# Designing a minibinder against an Acetobacter orientalis protein

The target is the DUF6876 domain-containing protein from Acetobacter orientalis.

Target sequence: MIKLNELAQYTGSEHFYLYNGNLVLTDGIRYLMDNGCAWLIDIIVSVRGLPAIQAEDFEAWTLTVDLETHTAKVIATDGDKGDGAVTLYRQNIEYTDCPVKELKLYVSREGHRKTIMLNSEY

Starting binder sequence: QKLKTQLEIKQELKEEVKKKYGAKAYMKGFNKVHKEMFDKGIINLLDNEEEKELKKELIEEYIKKQ

Predicted complex (target, then binder):
């Protein structure tokens, strides 16, 4: 399970893990996958083929969790280029035991691949 | 015939398992199985339909052992 004190330690990444030919994961994202949030990374992977996603060099992903109902919402935006953020993708999550109210992730194009990272690792 | 997108295939897996076992069981099974498949390096060896079918089998096995 995710612990906030452990999550806060990911402020940069020493290792990078190839997910596939187009995606790279940071240490913080491996921590999420190892601690009950592999499903979230799979959602980010699932939308790589959407034109709105392919057009962006930067994506801001927010998971918002209702800890009382164990439901959540995930939203991806272009990160507010000055005129407000444009929503690229959204999905309601029927069940999660994620123990924190909010996770913020970035996906950033770096060369030929995109890297998924915690906002604290940017 | 049109090919299914990655998103559609992943949604199918989710709905097929949820319909039979519920959303909670699906999520717990998915987290366990996906992590194991990623750690073993087999995600990259499968096309999307192969991944779906193997993942469905392993998730259902996990759920049944609980």
């Amino acid at each position: 399970m995710i612990k906030l004190n452990e999550l806060a330690q990911y402020t940069g990444s020493e290792h990078f893990y190839l997910y596939n030919g187009n995606l790279v994961l940071t240490d913080g994202i491996r921590y999420l996958m190892d601690n009950g949030c592999a499903w979230l990374i799979d959602i980010i992977v699932s939308v790589r083929g959407l034109p709105a996603i392919q057009a962006e060099d930067f994506e801001a992903w927010t998971l918002t969790v209702d800890l009382e109902t164990h439901t959540a919402k995930v939203i991806a935006t272009d990160g507010d280029k000055g005129d407000g953020a444009v929503t690229l993708y959204r999905q309601n999550i029927e069940y999660t035991d994620c123990p924190v109210k909010e996770l913020k992730l970035y996906v950033s194009r770096e060369g030929h691949r995109k890297t998924i990272m915690l906002n604290s690792e940017y | 015939q049109k090919l299914k997108t990655q998103l559609e295939i992943k949604q199918e897996l989710k709905e097929e398992v949820k319909k039979k076992y519920g959303a909670k069981a699906y999520m717990k099974g998915f987290n366990k199985v996906h992590k194991e498949m990623f750690d073993k390096g087999i995600i990259n060896l499968l096309d999307n339909e192969e991944e779906k079918e193997l993942k469905k089998e392993l998730i259902e096995e996990y759920i049944k052992k609980q």

All structures and binding effects described here are computed rather than measured.

Mutant 1. With Q6->L and K28->W, the binder is predicted to bind far less avidly than the starting design, which remains the baseline. Binder Q6, in helix 1, rests against target V45 and S46, while binder K28, in helix 2, forms a salt bridge with target D97. The mutant cannot be placed reliably on the target. Trading a charge pair for a bulky neutral ring is a plausible cost, but either replacement could be responsible.

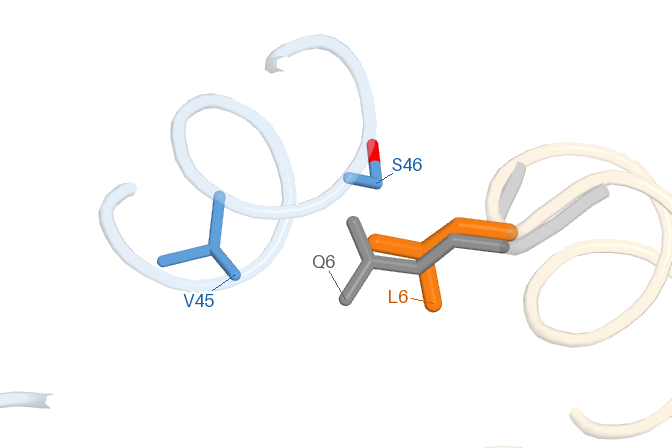
Q6->L beside target V45 and S46, with the old side chain in gray, the new one in orange and target residues in blue. Throughout, dashed lines are the polar contacts of just the one model drawn; some don't hold up in repeat predictions, and the text doesn't count them.

Mutant 2. For the variant carrying K18->Y and I43->V, the predicted verdict is an impaired binder. Binder K18 forms a salt bridge with target E94; tyrosine hydrogen-bonds to that glutamate and lies against it, but has no charge. In the binder's loop, valine touches target Y19 as isoleucine does. Binder K14 picks up a salt bridge to target E94 and binder Q6 leaves target V45, so the contacts point to no single cause.

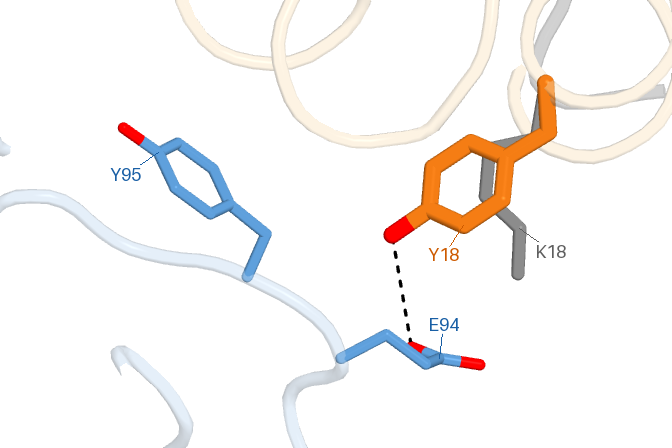
K18->Y with target E94 and Y95.

Mutant 3. In silico, N31->D should raise affinity for the target. Binder N31, in helix 2, sits against target G36 and W39 and hydrogen-bonds to the backbone of target G36, A38 and W39. Aspartate keeps all of this except the bond to G36. The likely benefit is electrostatic: a target helix begins at A38, and the exposed backbone NH groups at a helix's start suit a negative charge. Elsewhere, binder L7 gains target S46 and L50 and binder H34 gains target D42, while binder Q6 and I43 ease away from target V45 and Y19, respectively. This mutant becomes the baseline.

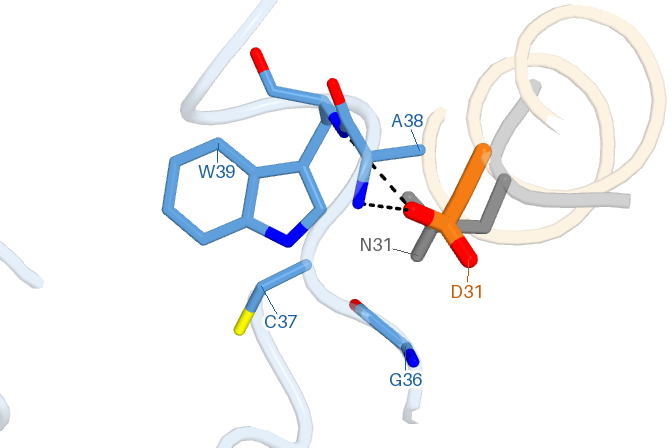
N31->D with target G36, C37, A38 and W39.

Mutant 4. With F30->L, I43->P and E51->L, the binder may well bind more avidly, according to the prediction. Leucine at binder position 30 covers target W39 and D42 as phenylalanine does, with less bulk. Binder positions 43, in the loop, and 51, in helix 3, have little or no contact with the target before or after, so any effect there is probably indirect. Binder D31 adds a hydrogen bond to the backbone of target C37, binder A23 and H34 settle against target E94 and Y19, respectively, and binder L7 leaves target S46. The credit cannot be divided, and all three replacements enter the baseline.

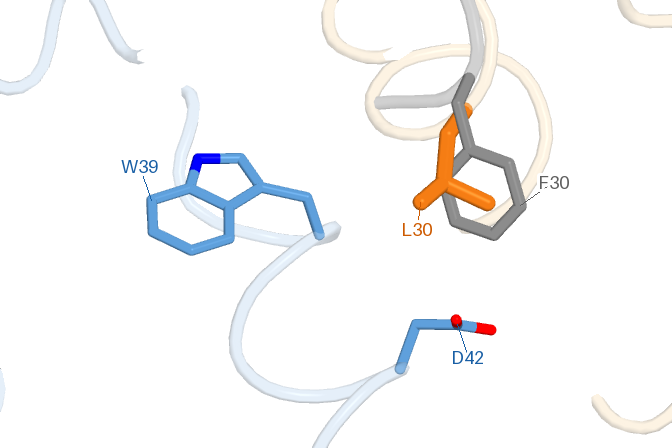
F30->L with target W39 and D42.

Mutant 5. The computed verdict on F38->H is a severely impaired binder. Binder F38, in helix 2, lies in a largely nonpolar patch formed by target Y19, L25, R30 and M33. Histidine no longer reaches L25, and its smaller, more polar ring probably fills the patch poorly. Nearby contacts go too: binder L30 loses target D42, and binder H34 loses target M33 and its bond to the backbone of target A38. The baseline keeps phenylalanine.

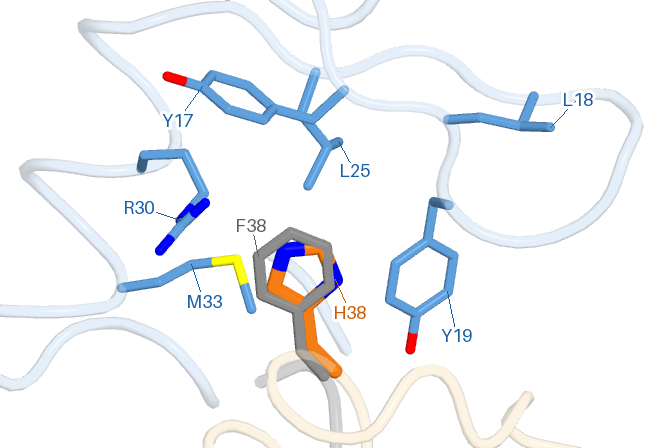
F38->H with target Y19, L25, R30 and M33.

Mutant 6. In silico, H34->W should lower affinity sharply. Binder H34, in helix 2, nestles among target Y19, M33, A38, I41 and D42, hydrogen-bonding to Y19 and the A38 backbone. Tryptophan touches the same residues but trades those bonds for one to target D42, and binder L45 now meets target Y19. The contacts alone hardly explain so large a drop; the bigger ring may crowd the site.

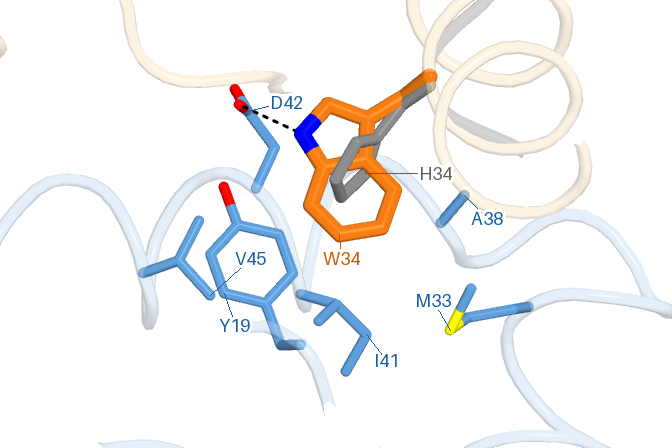
H34->W among target Y19, M33, A38, I41 and D42.

Mutant 7. With L30->Y and D31->P, the binder is expected to bind far less avidly. In the baseline, binder L30 leans on target W39 and D42, and binder D31 bonds to the backbone of target C37, A38 and W39. No dependable complex emerges for the mutant. Proline's side chain cannot make those bonds and tends to disrupt helices, which makes it the natural suspect, although the tyrosine may contribute.

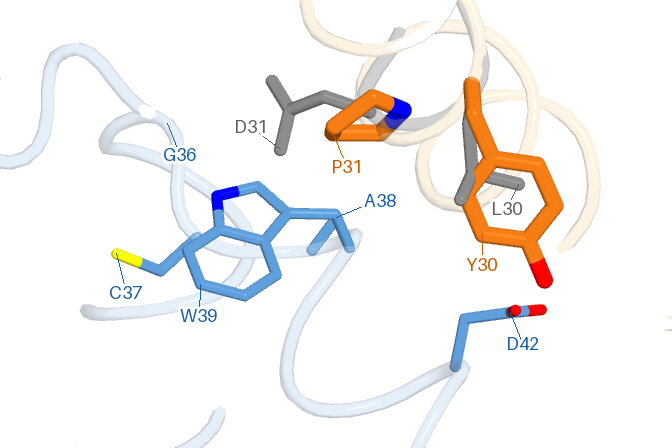
D31->P and L30->Y, overlaid on the baseline pose, with target G36 through W39 and D42.

Mutant 8. For K18->S with K24->G, the predicted verdict is a greatly impaired binder. Binder K18 pairs with target E94, and binder K24, in helix 2, lies against neighboring target Y95. The mutant's position on the target is too uncertain to read contacts from. Serine lacks lysine's reach and charge, while glycine has no side chain and favors helices poorly, so either could loosen the hold on this target loop.

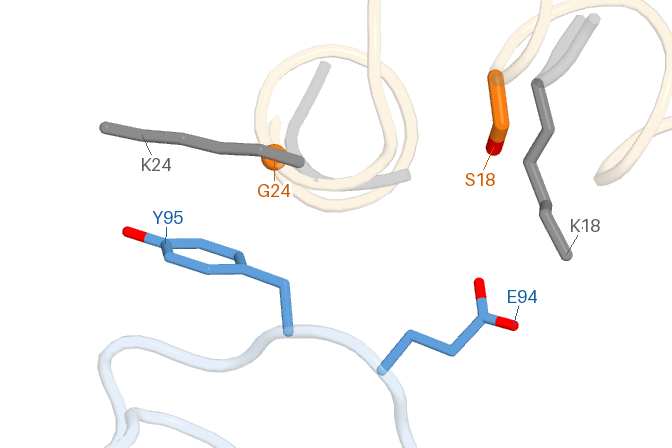
K24->G and K18->S with target E94 and Y95.

Mutant 9. In silico, L7->Q and L30->P should greatly lower affinity. Binder L7, in helix 1, makes a hydrophobic contact with target L50, and binder L30 covers target W39 and D42. The mutant has no trustworthy bound structure, so the explanation rests on chemistry. Glutamine brings a polar amide to a greasy contact, and proline may distort helix 2 right beside binder D31.

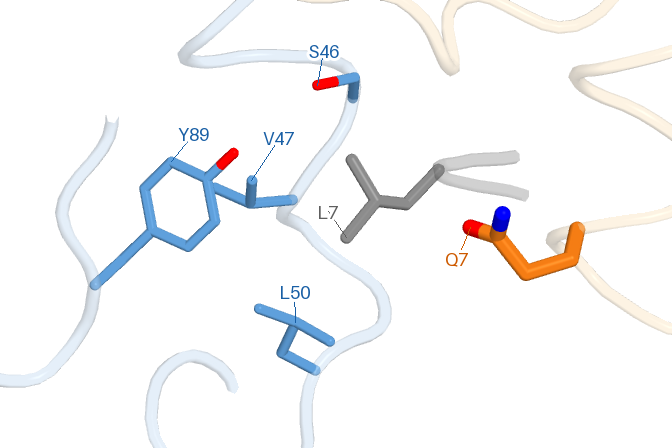
L7->Q, overlaid on the baseline pose, with target S46, V47, L50 and Y89.

Mutant 10. With L7->T, K24->F and H34->W, the binder is predicted to bind much less avidly. The original residues touch target L50, target Y95 and the site around target A38, respectively; where the new ones sit is unresolved. Tryptophan is already very costly alone in mutant 6, so this result says little about the threonine or the phenylalanine.

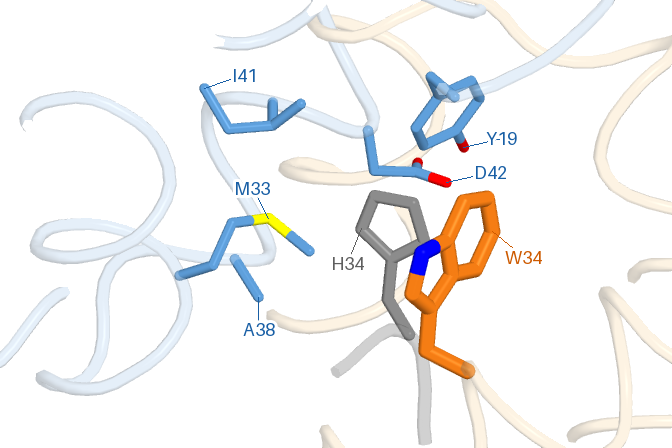
H34->W, overlaid on the baseline pose, with target Y19, M33, A38, I41 and D42.

Mutant 11. The modelled verdict on D31->E is a severely impaired binder. Binder D31 bonds to the backbone of target C37, A38 and W39, whereas the glutamate mutant finds no convincing placement. The charge is unchanged and the side chain is just one methylene longer. Since the similarly short asparagine also fits here, the site appears to demand a precise length, with negative charge helping only when that length is met.

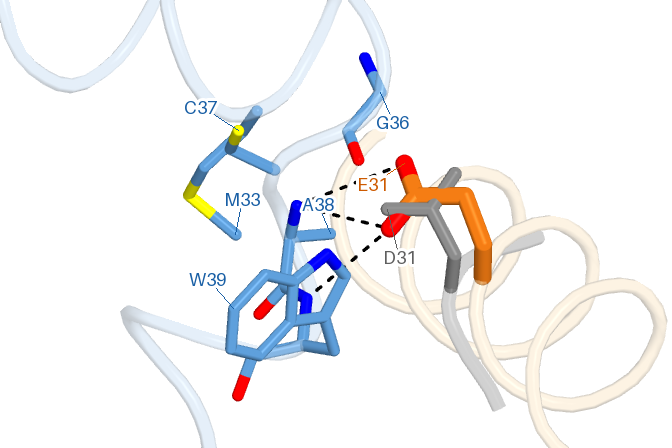
D31->E with target M33 and G36 through W39.

Mutant 12. In silico, H34->S should leave affinity about the same. Serine gives up most of histidine's contacts, including the bonds to target Y19 and the target A38 backbone, yet still touches A38 and hydrogen-bonds to target D42. Tryptophan makes the same exchange of bonds in mutant 6, which strengthens the inference that its problem is bulk. A residue with many contacts is not necessarily essential. The baseline retains histidine.

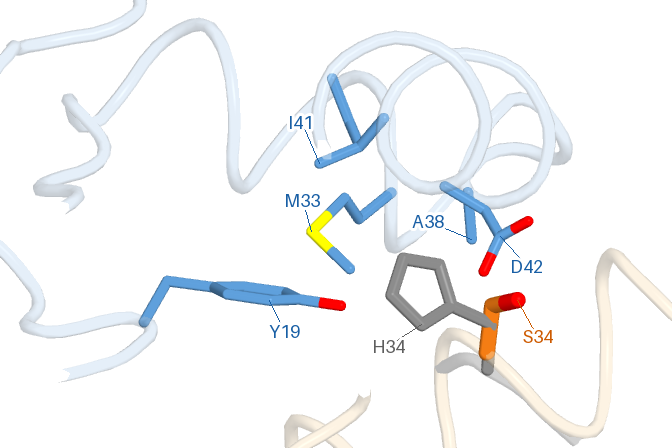
H34->S among target Y19, M33, A38, I41 and D42.

Mutant 13. With K18->W, A23->S and K28->L, the prediction is that the binder may well bind less avidly. Tryptophan lies against target E94 but cannot form lysine's salt bridge. Binder positions 23 and 28 keep their respective contacts with target E94 and Y95, while binder H34 loses target M33. As in mutant 2, binder K14 pairs with target E94 instead. The repetition suggests that this substitute does not make up for binder K18, though neither mutant isolates that position.

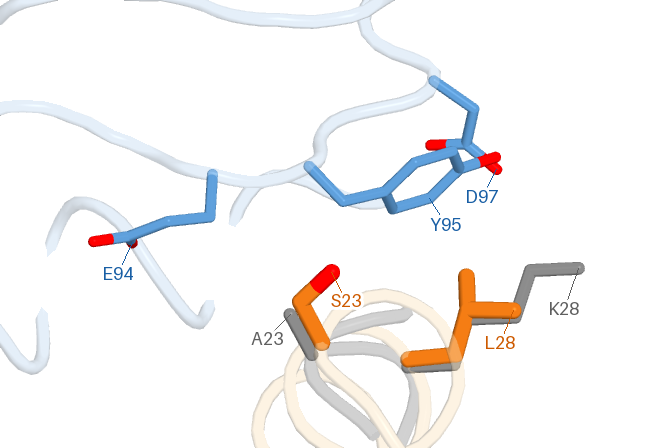
K28->L and A23->S with target E94, Y95 and D97.

Mutant 14. For K10->H with M27->N, the predicted verdict is an improved binder. At binder position 10, in helix 1, a salt bridge to target D42 becomes a hydrogen bond, and the ring rests on target S46. At binder position 27, in helix 2, asparagine keeps methionine's contacts with target W39 and Y95 and adds a bond to the Y95 backbone, a good match for an amide. Binder L7 regains target S46, binder Q11 bonds to target Y89, and binder K28 shifts from target Y95 to a salt bridge with target D97. Either replacement may drive the gain, and both join the baseline.

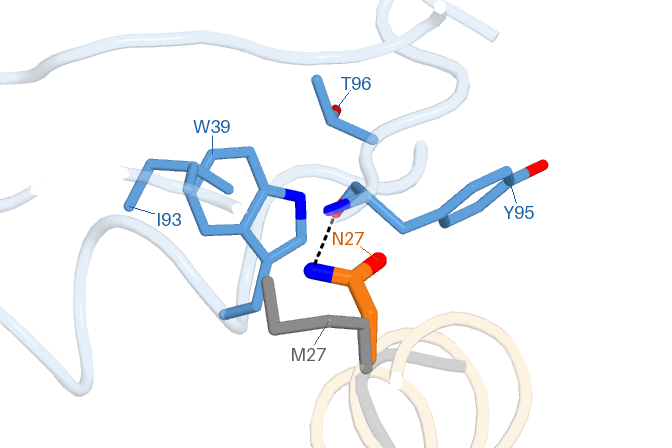
M27->N with target W39, I93, Y95 and T96.

Mutant 15. In silico, K14->Y and K24->Y should lower affinity steeply. Binder K14, in helix 1, only grazes target Q91, and its replacement hydrogen-bonds to target E94. Tyrosine at binder position 24 rests on target Y95 as lysine does, and binder Q6 gains target S46. These changes look harmless, but binder Q11 loses its bond to target Y89, and binder D31 its bond to the backbone of target W39. The large rings may shift how both helices sit.

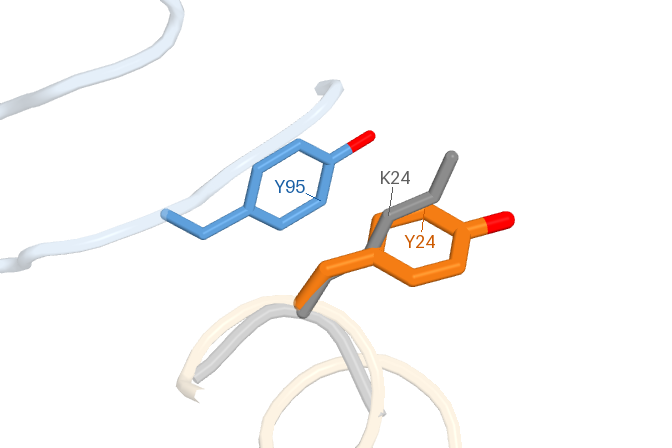
K24->Y with target Y95.

Mutant 16. With K24->Y and D31->W, the binder is expected to bind far less avidly. Binder K24 lies on target Y95 and binder D31 holds the target backbone from C37 to W39, but no reliable arrangement is found for the mutant. Tryptophan lacks the short polar group that position 31 seems to need. However, K24->Y also appears in mutant 15, so the tryptophan cannot take all the blame.

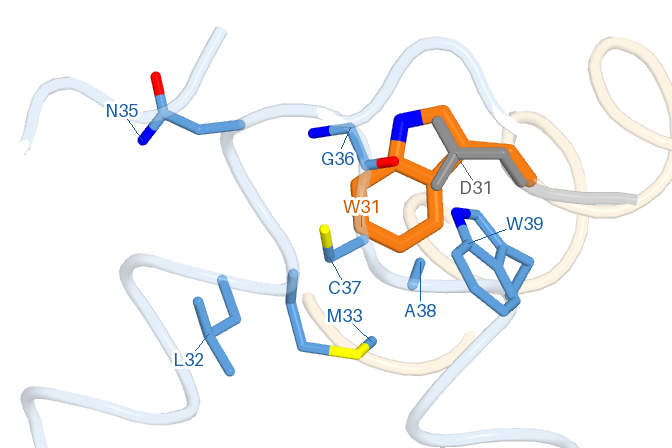
D31->W, overlaid on the baseline pose, with target M33 and G36 through W39.

Mutant 17. The computed verdict on H10->K with H34->M is an impaired binder. Lysine at binder position 10 restores the salt bridge to target D42 and touches target I43 and S46. Methionine keeps only target D42 among the partners of binder H34. Binder K18 and K28 gain packing on the target, but binder L7 leaves target S46, and binder Q11 and N44 lose their bonds to target Y89 and Y19, respectively. Because serine sheds contacts at position 34 without evident cost, reversing part of mutant 14 may matter as much as the methionine.

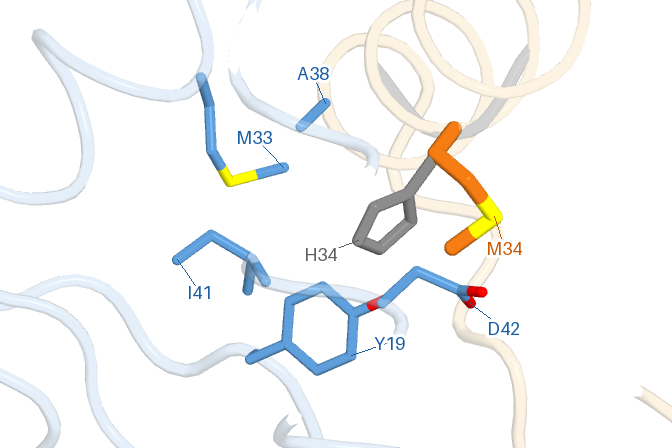
H34->M among target Y19, M33, A38, I41 and D42.

Mutant 18. In silico, K19->A, K28->R and H34->S should not appreciably alter affinity. Binder position 19 makes no lasting target contact with either side chain. Arginine preserves the salt bridge to target D97 and adds a hydrogen bond to target Y95, while serine again touches target A38 and bonds to target D42. A backbone bond also forms between binder L7 and target S46. The added bonds bring no clear net gain, and the baseline stands.

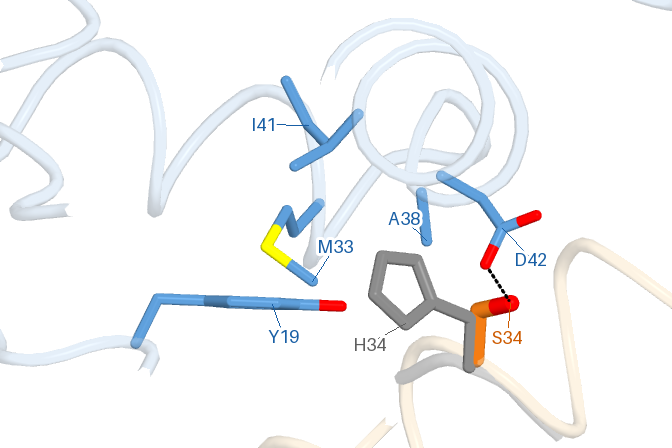
H34->S with target Y19, M33, A38, I41 and D42.

The best design overall is mutant 14, which is predicted to bind far better than the start. It carries K10->H, M27->N, F30->L, N31->D, I43->P and E51->L.

Final binder sequence: QKLKTQLEIHQELKEEVKKKYGAKAYNKGLDKVHKEMFDKGIPNLLDNEELKELKKELIEEYIKKQ

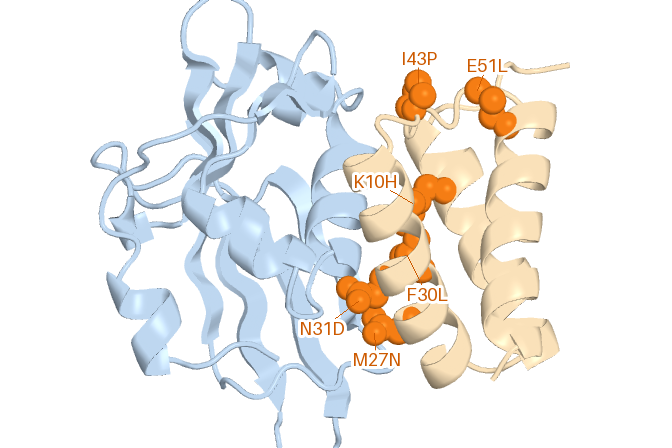
The final complex, with the target in pale blue, the binder in pale orange and side chains that differ from the start as orange spheres.

The predictions favor an interface built around binder helix 2, with the clearest evidence at positions 31 and 38. Position 31 calls for a short hydrogen-bond acceptor, preferably aspartate, facing the backbone of target C37, A38 and W39. Position 38 favors phenylalanine's nonpolar ring against target Y19, L25, R30 and M33. Between them, binder position 34 accepts histidine or serine about equally.

Other preferences come from combined replacements and are less certain. The predictions favor binder L30 and N27 against target W39, with the asparagine also bonding to the backbone of target Y95. In helix 1 they favor binder L7 against target L50 and binder H10 at target D42. Along the target loop from E94 to D97, they favor lysine at binder positions 18 and 24, and lysine or arginine at 28.

The changes to avoid, on these predictions, are a longer side chain at binder position 31, histidine at 38 and tryptophan at 34. Proline or glycine within helix 2 and aromatic rings in place of the binder lysines facing that acidic loop also look unfavorable, although each appears only alongside other replacements.